# Nanobody recognition of a dioxygenase LigA domain

The target was an Emcibacter protein containing an extradiol ring-cleavage dioxygenase LigAB LigA subunit domain, and the sequence used may represent only one domain of it.

Target sequence: MSVNALEAALWQLYLHPGDADSFRSDAASYAADYRVTDKERELLVSVDVMGLIDHGVNSLLVLMAFQTIYGPERLHDYFDIVNAPAA

The site was mostly helical and drew on three stretches of the target: Phe23 to Ala27, Glu42 to Met50, and Phe66 to Ile81. It mixed hydrophobic surface with charged side chains. The binder was a 125-residue nanobody, numbered sequentially rather than by an antibody scheme.

Starting nanobody: QVQLQESGGGLVQAGGSLRLSCAASGHTSSINTTGWFRQAPGKEREFVGAILFVTNYISYADSVKDRFTISRDNAKNTVYLEMNNLKPEDTAVYYCAANLKVRSTYRSVSDYDYWGQGTQVTVSS

In silico complex, binder last:
């Protein structure tokens, strides 16, 4: 299922620093290795935190991937996003 | 603190091309996203496109997709908007914008904290 592929893509970023480096360099190319829908690919390459969670991705995995991509110094931005009023 | 300055605007005939530049100064290493917006007379400021620095992902408004191209020159702290096949409805003041926080969204005016002064693009028919 596409959600499983999306979670696999995020999980690999956490497990493998080289994959995180590849993603930061060219997220679209990274996403091409996974069988995701166009919507899921957009969520992944934009690192759309609330979009990923609303799509059904495990929220802890989203947090871990965010921290891996942006670093721990940006973690307050993550919590600002998830604690913001719904748009 | 980040300062943005647009340049490259002007008058062009329909079908022509222009390249806009958004030069950033100040704390430029902290920029996460640069977006392009435009405001036609009597209309609200609307999203044109954005580049997300962390992933190099680029998104465009549907109305300009395939005609406009965003690119970035990190050495010059400059983001470009290449506009091709320009139409009279593209006439507007073009603004670049930046945010220093990571946000879930990038297509709304409220997603950006820093703005340039704008550059006028006029497309004659």
């Amino acid at each position: 299922m596409s959600v499983n592929a999306l979670e696999a893509a995020l999980w690999q970023l956490y497990l493998h620093p080289g994959d995180a480096d590849s993603f930061r360099s060219d997220a679209a190319s990274y996403a091409a290795d996974y069988r995701v829908t166009d919507k899921e690919r957009e969520l992944l390459v934009s690192v759309d935190v609330m979009g990923l969670i609303d799509h059904g991705v495990n929220s802890l995995l989203v947090l871990m991937a965010f921290q891996t991509i942006y670093g721990p110094e940006r973690l307050h931005d993550y919590f600002d996003i998830v604690n913001a009023p719904a748009a | 603190q980040v300062q943005l300055q647009e340049s490259g605007g002007g008058l062009v005939q329909a079908g022509g091309s222009l390249r806009l530049s958004c030069a950033a100064s100040g704390h430029t290493s902290s920029i996460n996203t640069t977006g392009w917006f435009r405001q036609a007379p009597g209309k609200e400021r609307e999203f044109v496109g954005a580049i997300l620095f962390v992933t190099n992902y680029i998104s465009y408004a549907d109305s300009v997709k395939d005609r406009f191209t965003i690119s970035r020159d990190n050495a010059k702290n400059t983001v470009y908007l290449e506009m091709n096949n320009l139409k009279p409805e593209d006439t507007a003041v073009y603004y670049c914008a930046a945010n220093l926080k990571v946000r879930s969204t990038y297509r709304s005016v409220s997603d950006y904290d820093y703005w340039g002064q704008g550059t006028q693009v006029t497309v004659s028919s």

All structures and outcomes here were computed, and no affinity was measured. A script chose mutations in the binder, and each candidate was compared with the baseline, the best design up to that point.

## T33R

The binder's Thr33, in CDR1, had no lasting contact with the target. T33R was predicted to improve affinity greatly and entered the baseline. Arg33 only grazed target Tyr70, but CDR3 gained contacts: Val102 with target Arg74, Ser104 with the Val49 backbone, and Tyr106 with Glu42. The benefit may therefore have been indirect, through better seating of that loop.

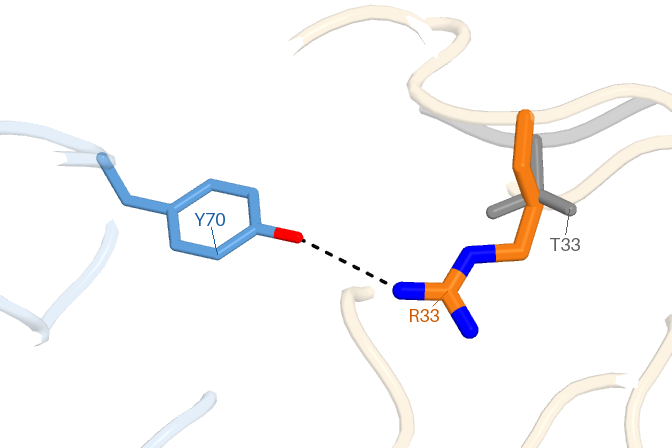
T33R beside target Tyr70, with the old side chain in gray, the new one in orange and target residues in blue. Throughout, dashed lines are the polar contacts of just the one model drawn; a bond that most other predictions lack is treated as absent in the text.

## N56R + S104T

Asn56 in CDR2 hydrogen-bonded to the backbone of target Arg24 and Ser25, while Ser104 in CDR3 bonded to Asp48 and the backbone of Val49 and Met50. The binder bearing N56R + S104T engaged the target far less tightly in the model. Thr104 kept serine's bonds and reached target Ile81, whereas Arg56 merely rested against Ser25. Asparagine's lost bonds were a plausible cause, though neither mutation was tested alone.

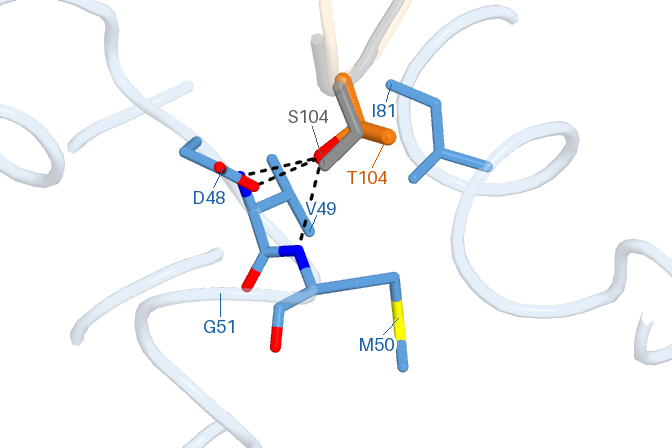
S104T with target Asp48, Val49, Met50 and Ile81.

## N32I + T55P

Asn32 in CDR1 brushed target Arg74. Thr55 in CDR2 lay against target Phe23 and Ala27 and bonded to the backbone of Ala27 and Val45. The model suggested that N32I + T55P left affinity about where it was, so the baseline stood. Ile32 met target Tyr70 and Arg74. Pro55 lost threonine's hydrogen bonds but nestled among target Phe23, Arg24, Ala27 and Val47, so added packing may have compensated.

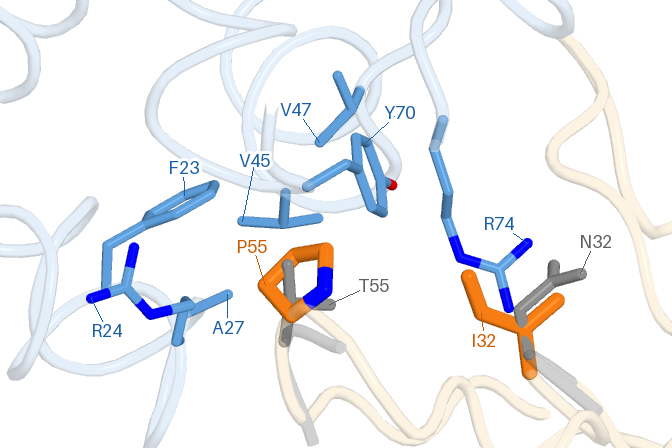
N32I + T55P with target Phe23, Arg24, Ala27, Val47, Tyr70 and Arg74.

## R33Y + K101R

Arg33 lightly touched target Tyr70, and Lys101 in CDR3 formed a salt bridge with target Asp80. With R33Y + K101R swapped in, the binder was predicted to be much weaker. Arg101 bridged both Asp77 and Asp80, but Tyr33 found no stable partner, and the CDR3 contacts that had arrived with Arg33 vanished. That reversal pointed toward position 33.

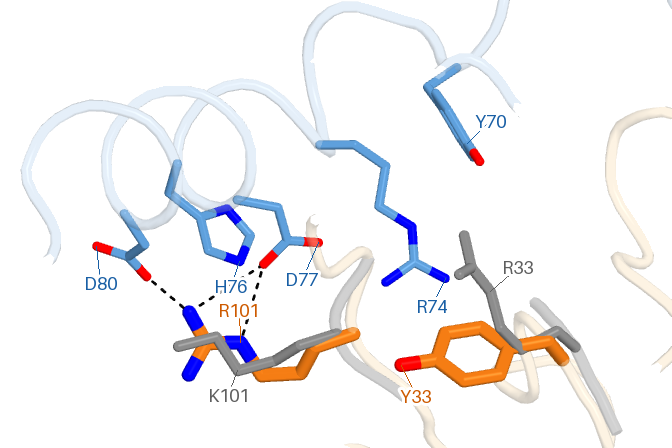
R33Y + K101R with target Tyr70, Arg74, Asp77 and Asp80.

## S104L + Y106I

Ser104 bonded to the target's Asp48 to Met50 segment, and Tyr106 in CDR3 bonded to target Glu42 while lying against Ser46. S104L + Y106I likely disfavored complex formation, by a wide computed margin. Leu104 contacted only target Met50, Ile106 disengaged, and CDR2 lost several bonds. Removing both hydroxyls probably left this polar surface without suitable partners.

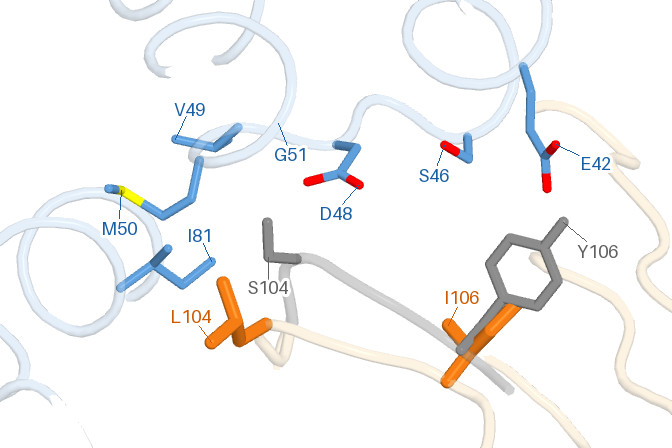
S104L + Y106I with target Glu42, Ser46, Asp48, Val49 and Met50.

## T55N + K101E

Thr55 sat against target Phe23 and Ala27, and Lys101 paired with target Asp80. T55N + K101E was predicted to leave affinity essentially as it was and was not retained. Asn55 preserved threonine's hydrogen bonds and added contact with target Arg24. Glu101 gave up the salt bridge and only skimmed Arg74 and Asp77. Either the bridge mattered little or Asn55 offset its loss.

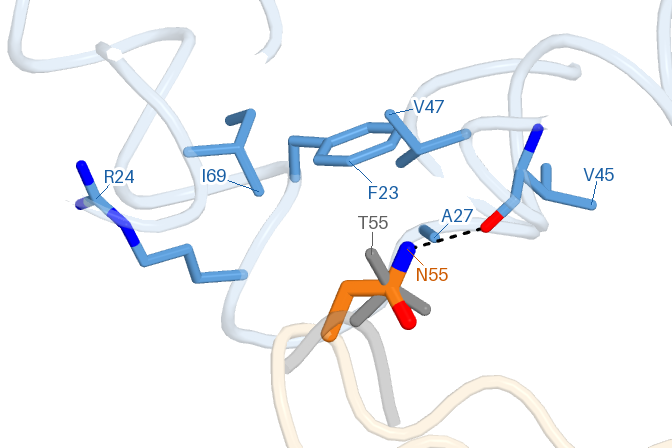
T55N with target Phe23, Arg24, Ala27 and Val45.

## L52F + L100Q

Leu52 in CDR2 rested on target Ser46, and the backbone of Leu100 in CDR3 bonded to target Arg74. The binder bearing L52F + L100Q was predicted to engage the target more tightly and became the baseline. Both new residues kept those contacts, and binder Tyr57 now also met Ser46, although Thr55 lost some interactions. The larger ring may have filled the space near Ser46 better, but the two contributions were not separated.

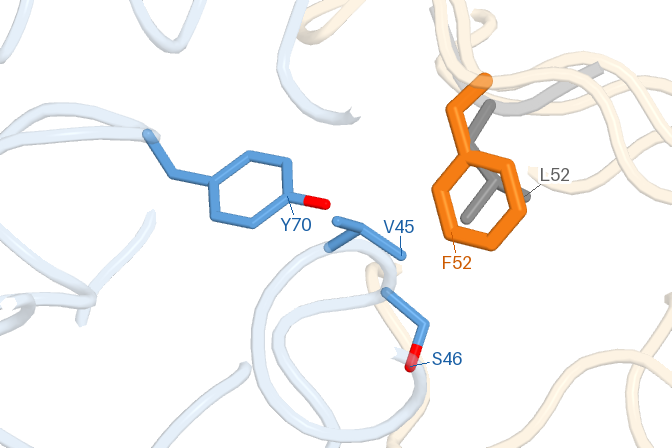
L52F with target Val45, Ser46 and Tyr70.

## R103M

Arg103 in CDR3 made only glancing contact with target Ile81. The model suggested that R103M left affinity far lower than before. Met103 grazed the same residue, so the contacts did not explain the loss. Arginine may have supported the loop's shape or complemented the acidic target surface nearby.

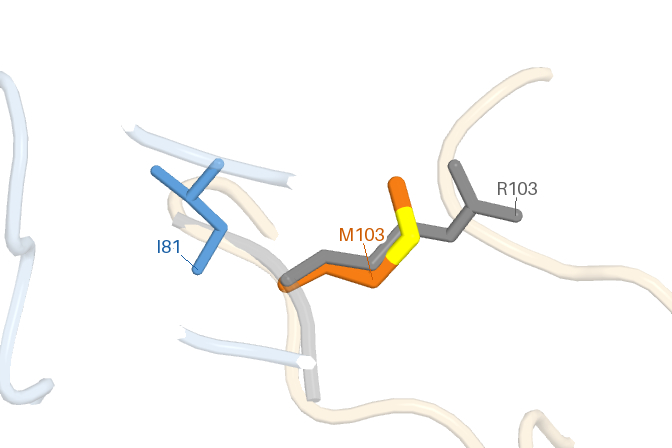
R103M beside target Ile81.

## Y57E + Y106H

Tyr57 in CDR2 and Tyr106 both hydrogen-bonded to target Glu42 and lay against Ser46, with Tyr57 also covering Val45. Swapping in Y57E + Y106H gave a much weaker predicted binder, which could not be placed reliably on the target. Both of Glu42's tyrosine partners were gone, and Glu57 would probably have brought a repelling charge close to it.

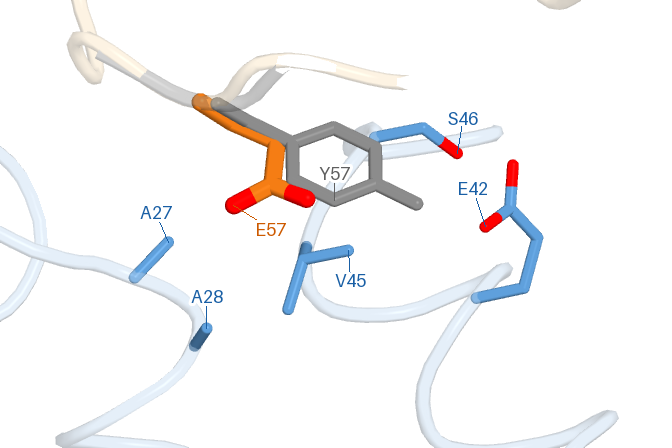
Y57E with target Glu42, Val45 and Ser46.

## V102I

Val102 in CDR3 sat among target Phe66, Tyr70, Arg74 and Asp77, with a backbone hydrogen bond to Asp77. V102I likely left complex formation unaffected and was not adopted. Ile102 reproduced all these contacts, suggesting that the hydrophobic patch accepted an extra methylene without rewarding it.

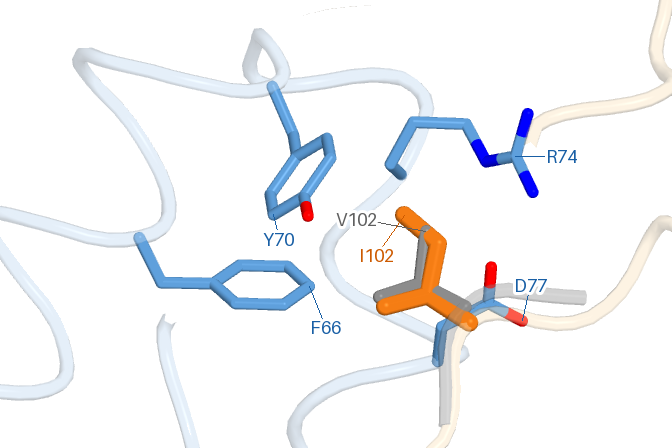
V102I with target Phe66, Tyr70, Arg74 and Asp77.

## T55N + T105L

In this baseline, Thr55 contacted target Phe23 and shared a backbone bond with Ala27, while Thr105 in CDR3 brushed target Asp48. T55N + T105L improved predicted affinity, and both mutations were carried forward. Asn55 packed against target Phe23, Arg24 and Ala27 and restored the bond to the Val45 backbone, whereas Leu105 remained peripheral. The contacts favored Asn55 as the explanation, but its earlier pairing with K101E had been neutral, so the credit stayed uncertain.

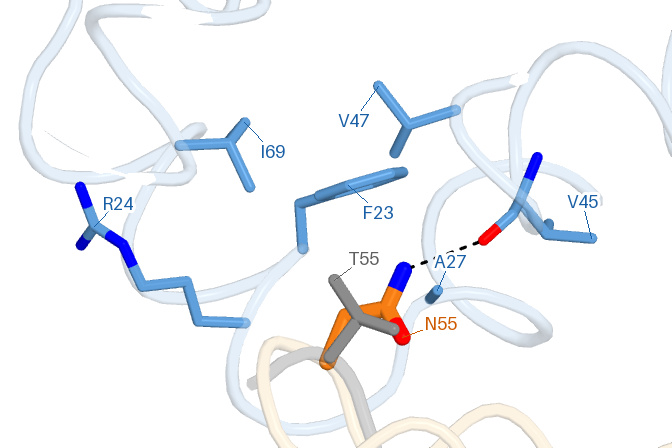
T55N with target Phe23, Arg24, Ala27, Val45 and Val47.

## V54W + L105F

Val54 in CDR2 fitted against target Ile69 and Tyr70, and Leu105 skimmed target Asp48. The binder bearing V54W + L105F was expected to engage far less tightly. No trustworthy arrangement of the complex emerged. Tryptophan may have been too large for valine's place, though Phe105 could also have contributed.

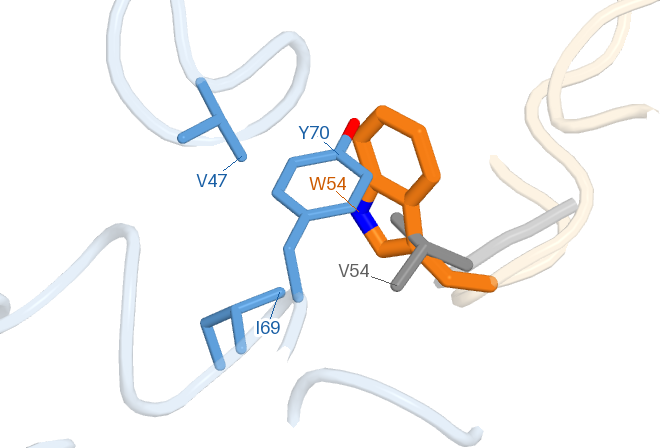
V54W laid onto the earlier design's pose, with target Val47, Ile69 and Tyr70.

## V54L + N55Y

Val54 contacted target Ile69 and Tyr70, while Asn55 lay by target Phe23, Arg24 and Ala27 and bonded to the Val45 backbone. The model suggested that V54L + N55Y left affinity much lower. The nanobody shifted position, and neither new residue held a consistent contact. Enlarging two adjacent side chains probably kept CDR2 from seating.

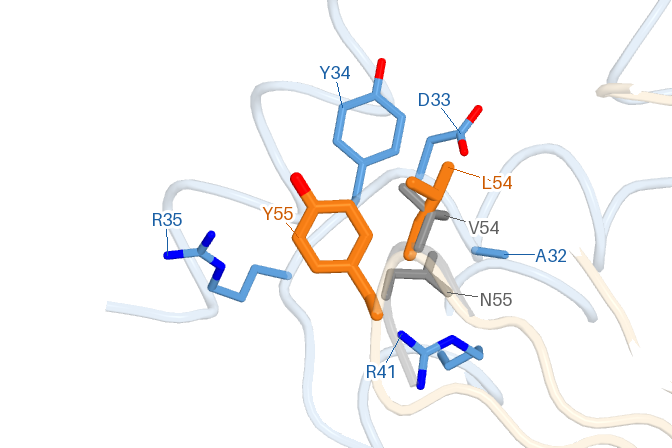
V54L + N55Y, with the old binder laid onto the new pose, near target Ala32, Asp33, Tyr34, Arg35 and Arg41.

## F52T

Phe52 lay against target Ser46. With F52T swapped in, the binder ended up far weaker in the prediction. Thr52 left Ser46 and only grazed target Tyr70, while binder Ser104 lost its bond to Met50 and Tyr106 its packing against Glu42. A large hydrophobic residue here apparently helped to support CDR3 as well.

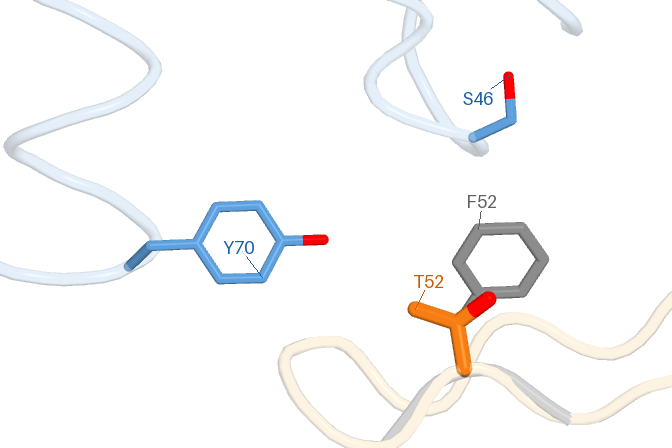
F52T with target Ser46 and Tyr70.

## S30T + V54Y

The backbone of Ser30 in CDR1 bonded to target Arg74, and Val54 touched target Ile69 and Tyr70. S30T + V54Y likely disfavored complex formation, and the computed penalty was large. Thr30 kept the backbone bond. Tyr54 stayed on Tyr70 and gained a hydrogen bond to Arg74, but lost Ile69. Every enlargement at position 54 had now accompanied a loss, suggesting limited room, although each came with a second mutation.

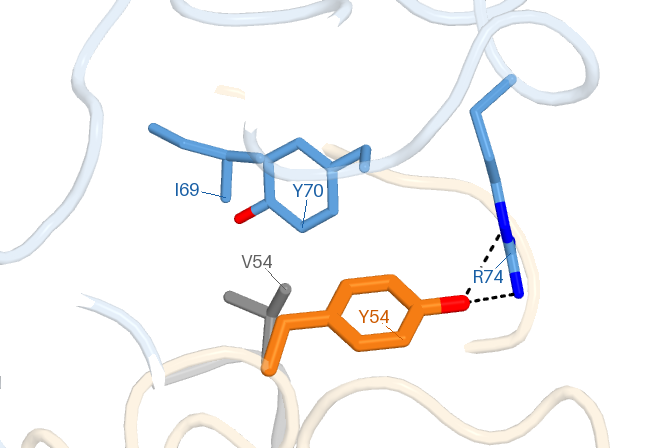
V54Y with target Ile69, Tyr70 and Arg74.

## N55M

Asn55 combined packing on target Phe23, Arg24 and Ala27 with bonds to the backbone of Ala27 and Val45. N55M sharply weakened predicted affinity, and the binding geometry became uncertain. Since proline had been tolerated without those bonds, methionine's length was a likelier problem than its lack of a polar group.

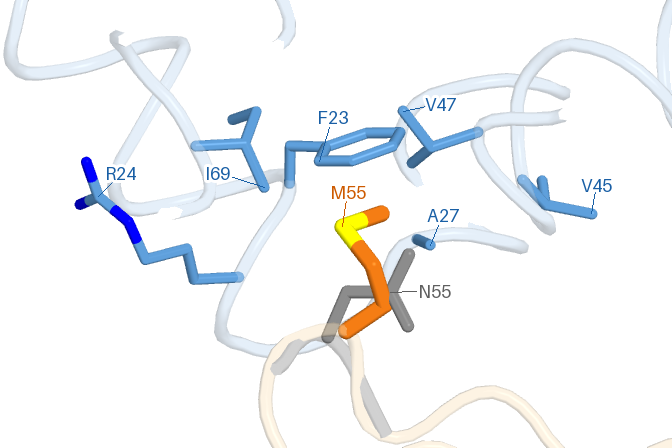
N55M laid onto the earlier design's pose, with target Phe23, Arg24, Ala27 and Val45.

## Y106N

Tyr106 both packed against target Glu42 and hydrogen-bonded to it. The binder bearing Y106N engaged the target less tightly in the model. Asn106 made no persistent contact. Although polar, it was probably too short to reach the carboxylate and had no ring to lay against it.

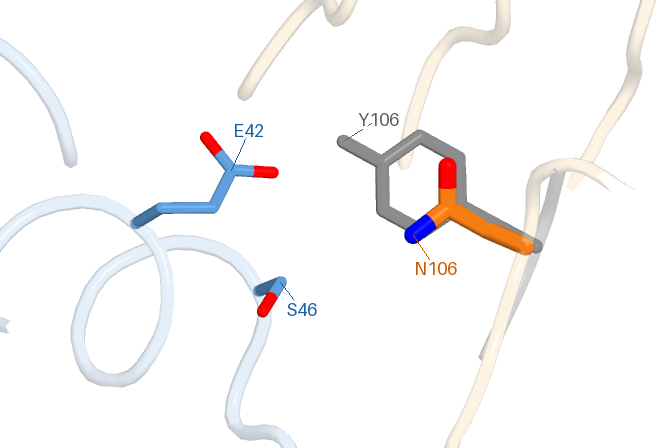
Y106N with target Glu42 and Ser46.

## N32D

Asn32 made marginal contact with target Arg74. The model suggested that N32D left affinity roughly unchanged, and the baseline was kept. Asp32 touched target Tyr70 and hydrogen-bonded to it, but the bond may only have repaid the cost of stripping water from a charged group.

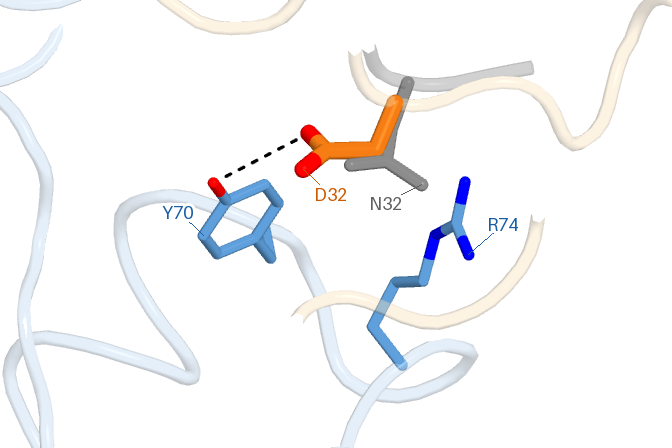
N32D with target Tyr70 and Arg74.

## K101R

Lys101 lay against target Asp80 and formed a salt bridge with it. With K101R swapped in, the binder was predicted to bind much like the baseline, which stayed in place. Arg101 lost the bridge and only brushed target Arg74 and Asp77, suggesting that the ion pair was dispensable. This also made R33Y the likelier cause of the earlier loss with R33Y + K101R.

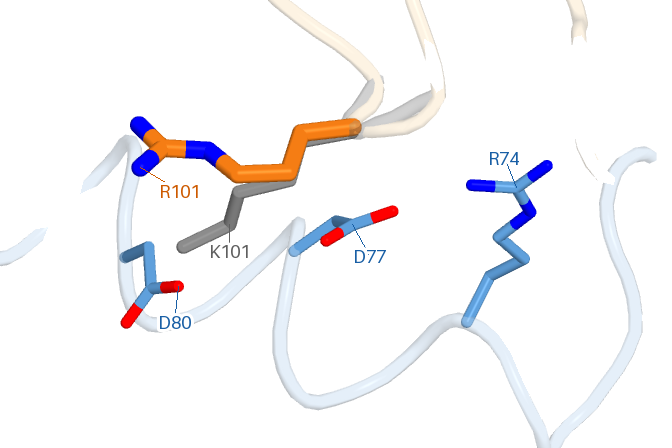
K101R with target Arg74, Asp77 and Asp80.

## The resulting design

The best design carried T33R + L52F + T55N + L100Q + T105L. It was predicted to bind far better than the starting nanobody, and its interface was modelled with confidence.

Final nanobody: QVQLQESGGGLVQAGGSLRLSCAASGHTSSINRTGWFRQAPGKEREFVGAIFFVNNYISYADSVKDRFTISRDNAKNTVYLEMNNLKPEDTAVYYCAANQKVRSLYRSVSDYDYWGQGTQVTVSS

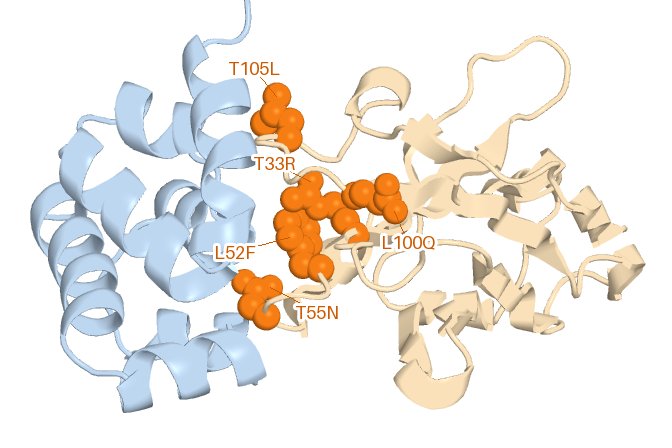
The final complex, with the target in pale blue, the binder in pale orange and side chains that differ from the start as orange spheres.

## What the target wants from a binder

The predictions favored a closely fitted CDR2. Binder position 52 suited a large hydrophobic residue against target Ser46, position 54 a small valine against Ile69 and Tyr70, and position 55 a compact residue beside Phe23 and Ala27. Asparagine at 55 and 56 supplied hydrogen bonds to the target's backbone.

The binder's tyrosines at 57 and 106 offered target Glu42 both reach and hydroxyl groups. Valine or isoleucine at 102 covered target Phe66 and Tyr70, while serine at 104 bonded to the Asp48 to Met50 segment. Arginine was favored at 33 and 103 despite little direct contact, whereas positions 32 and 101 were permissive.

The predictions argued against bulky or long side chains at binder positions 54 and 55, a small one at 52, and the loss of either arginine or of the polar groups at 56, 57, 104 and 106, although several of these cautions rested on paired mutations. An added hydrogen bond or salt bridge did not by itself ensure better predicted binding.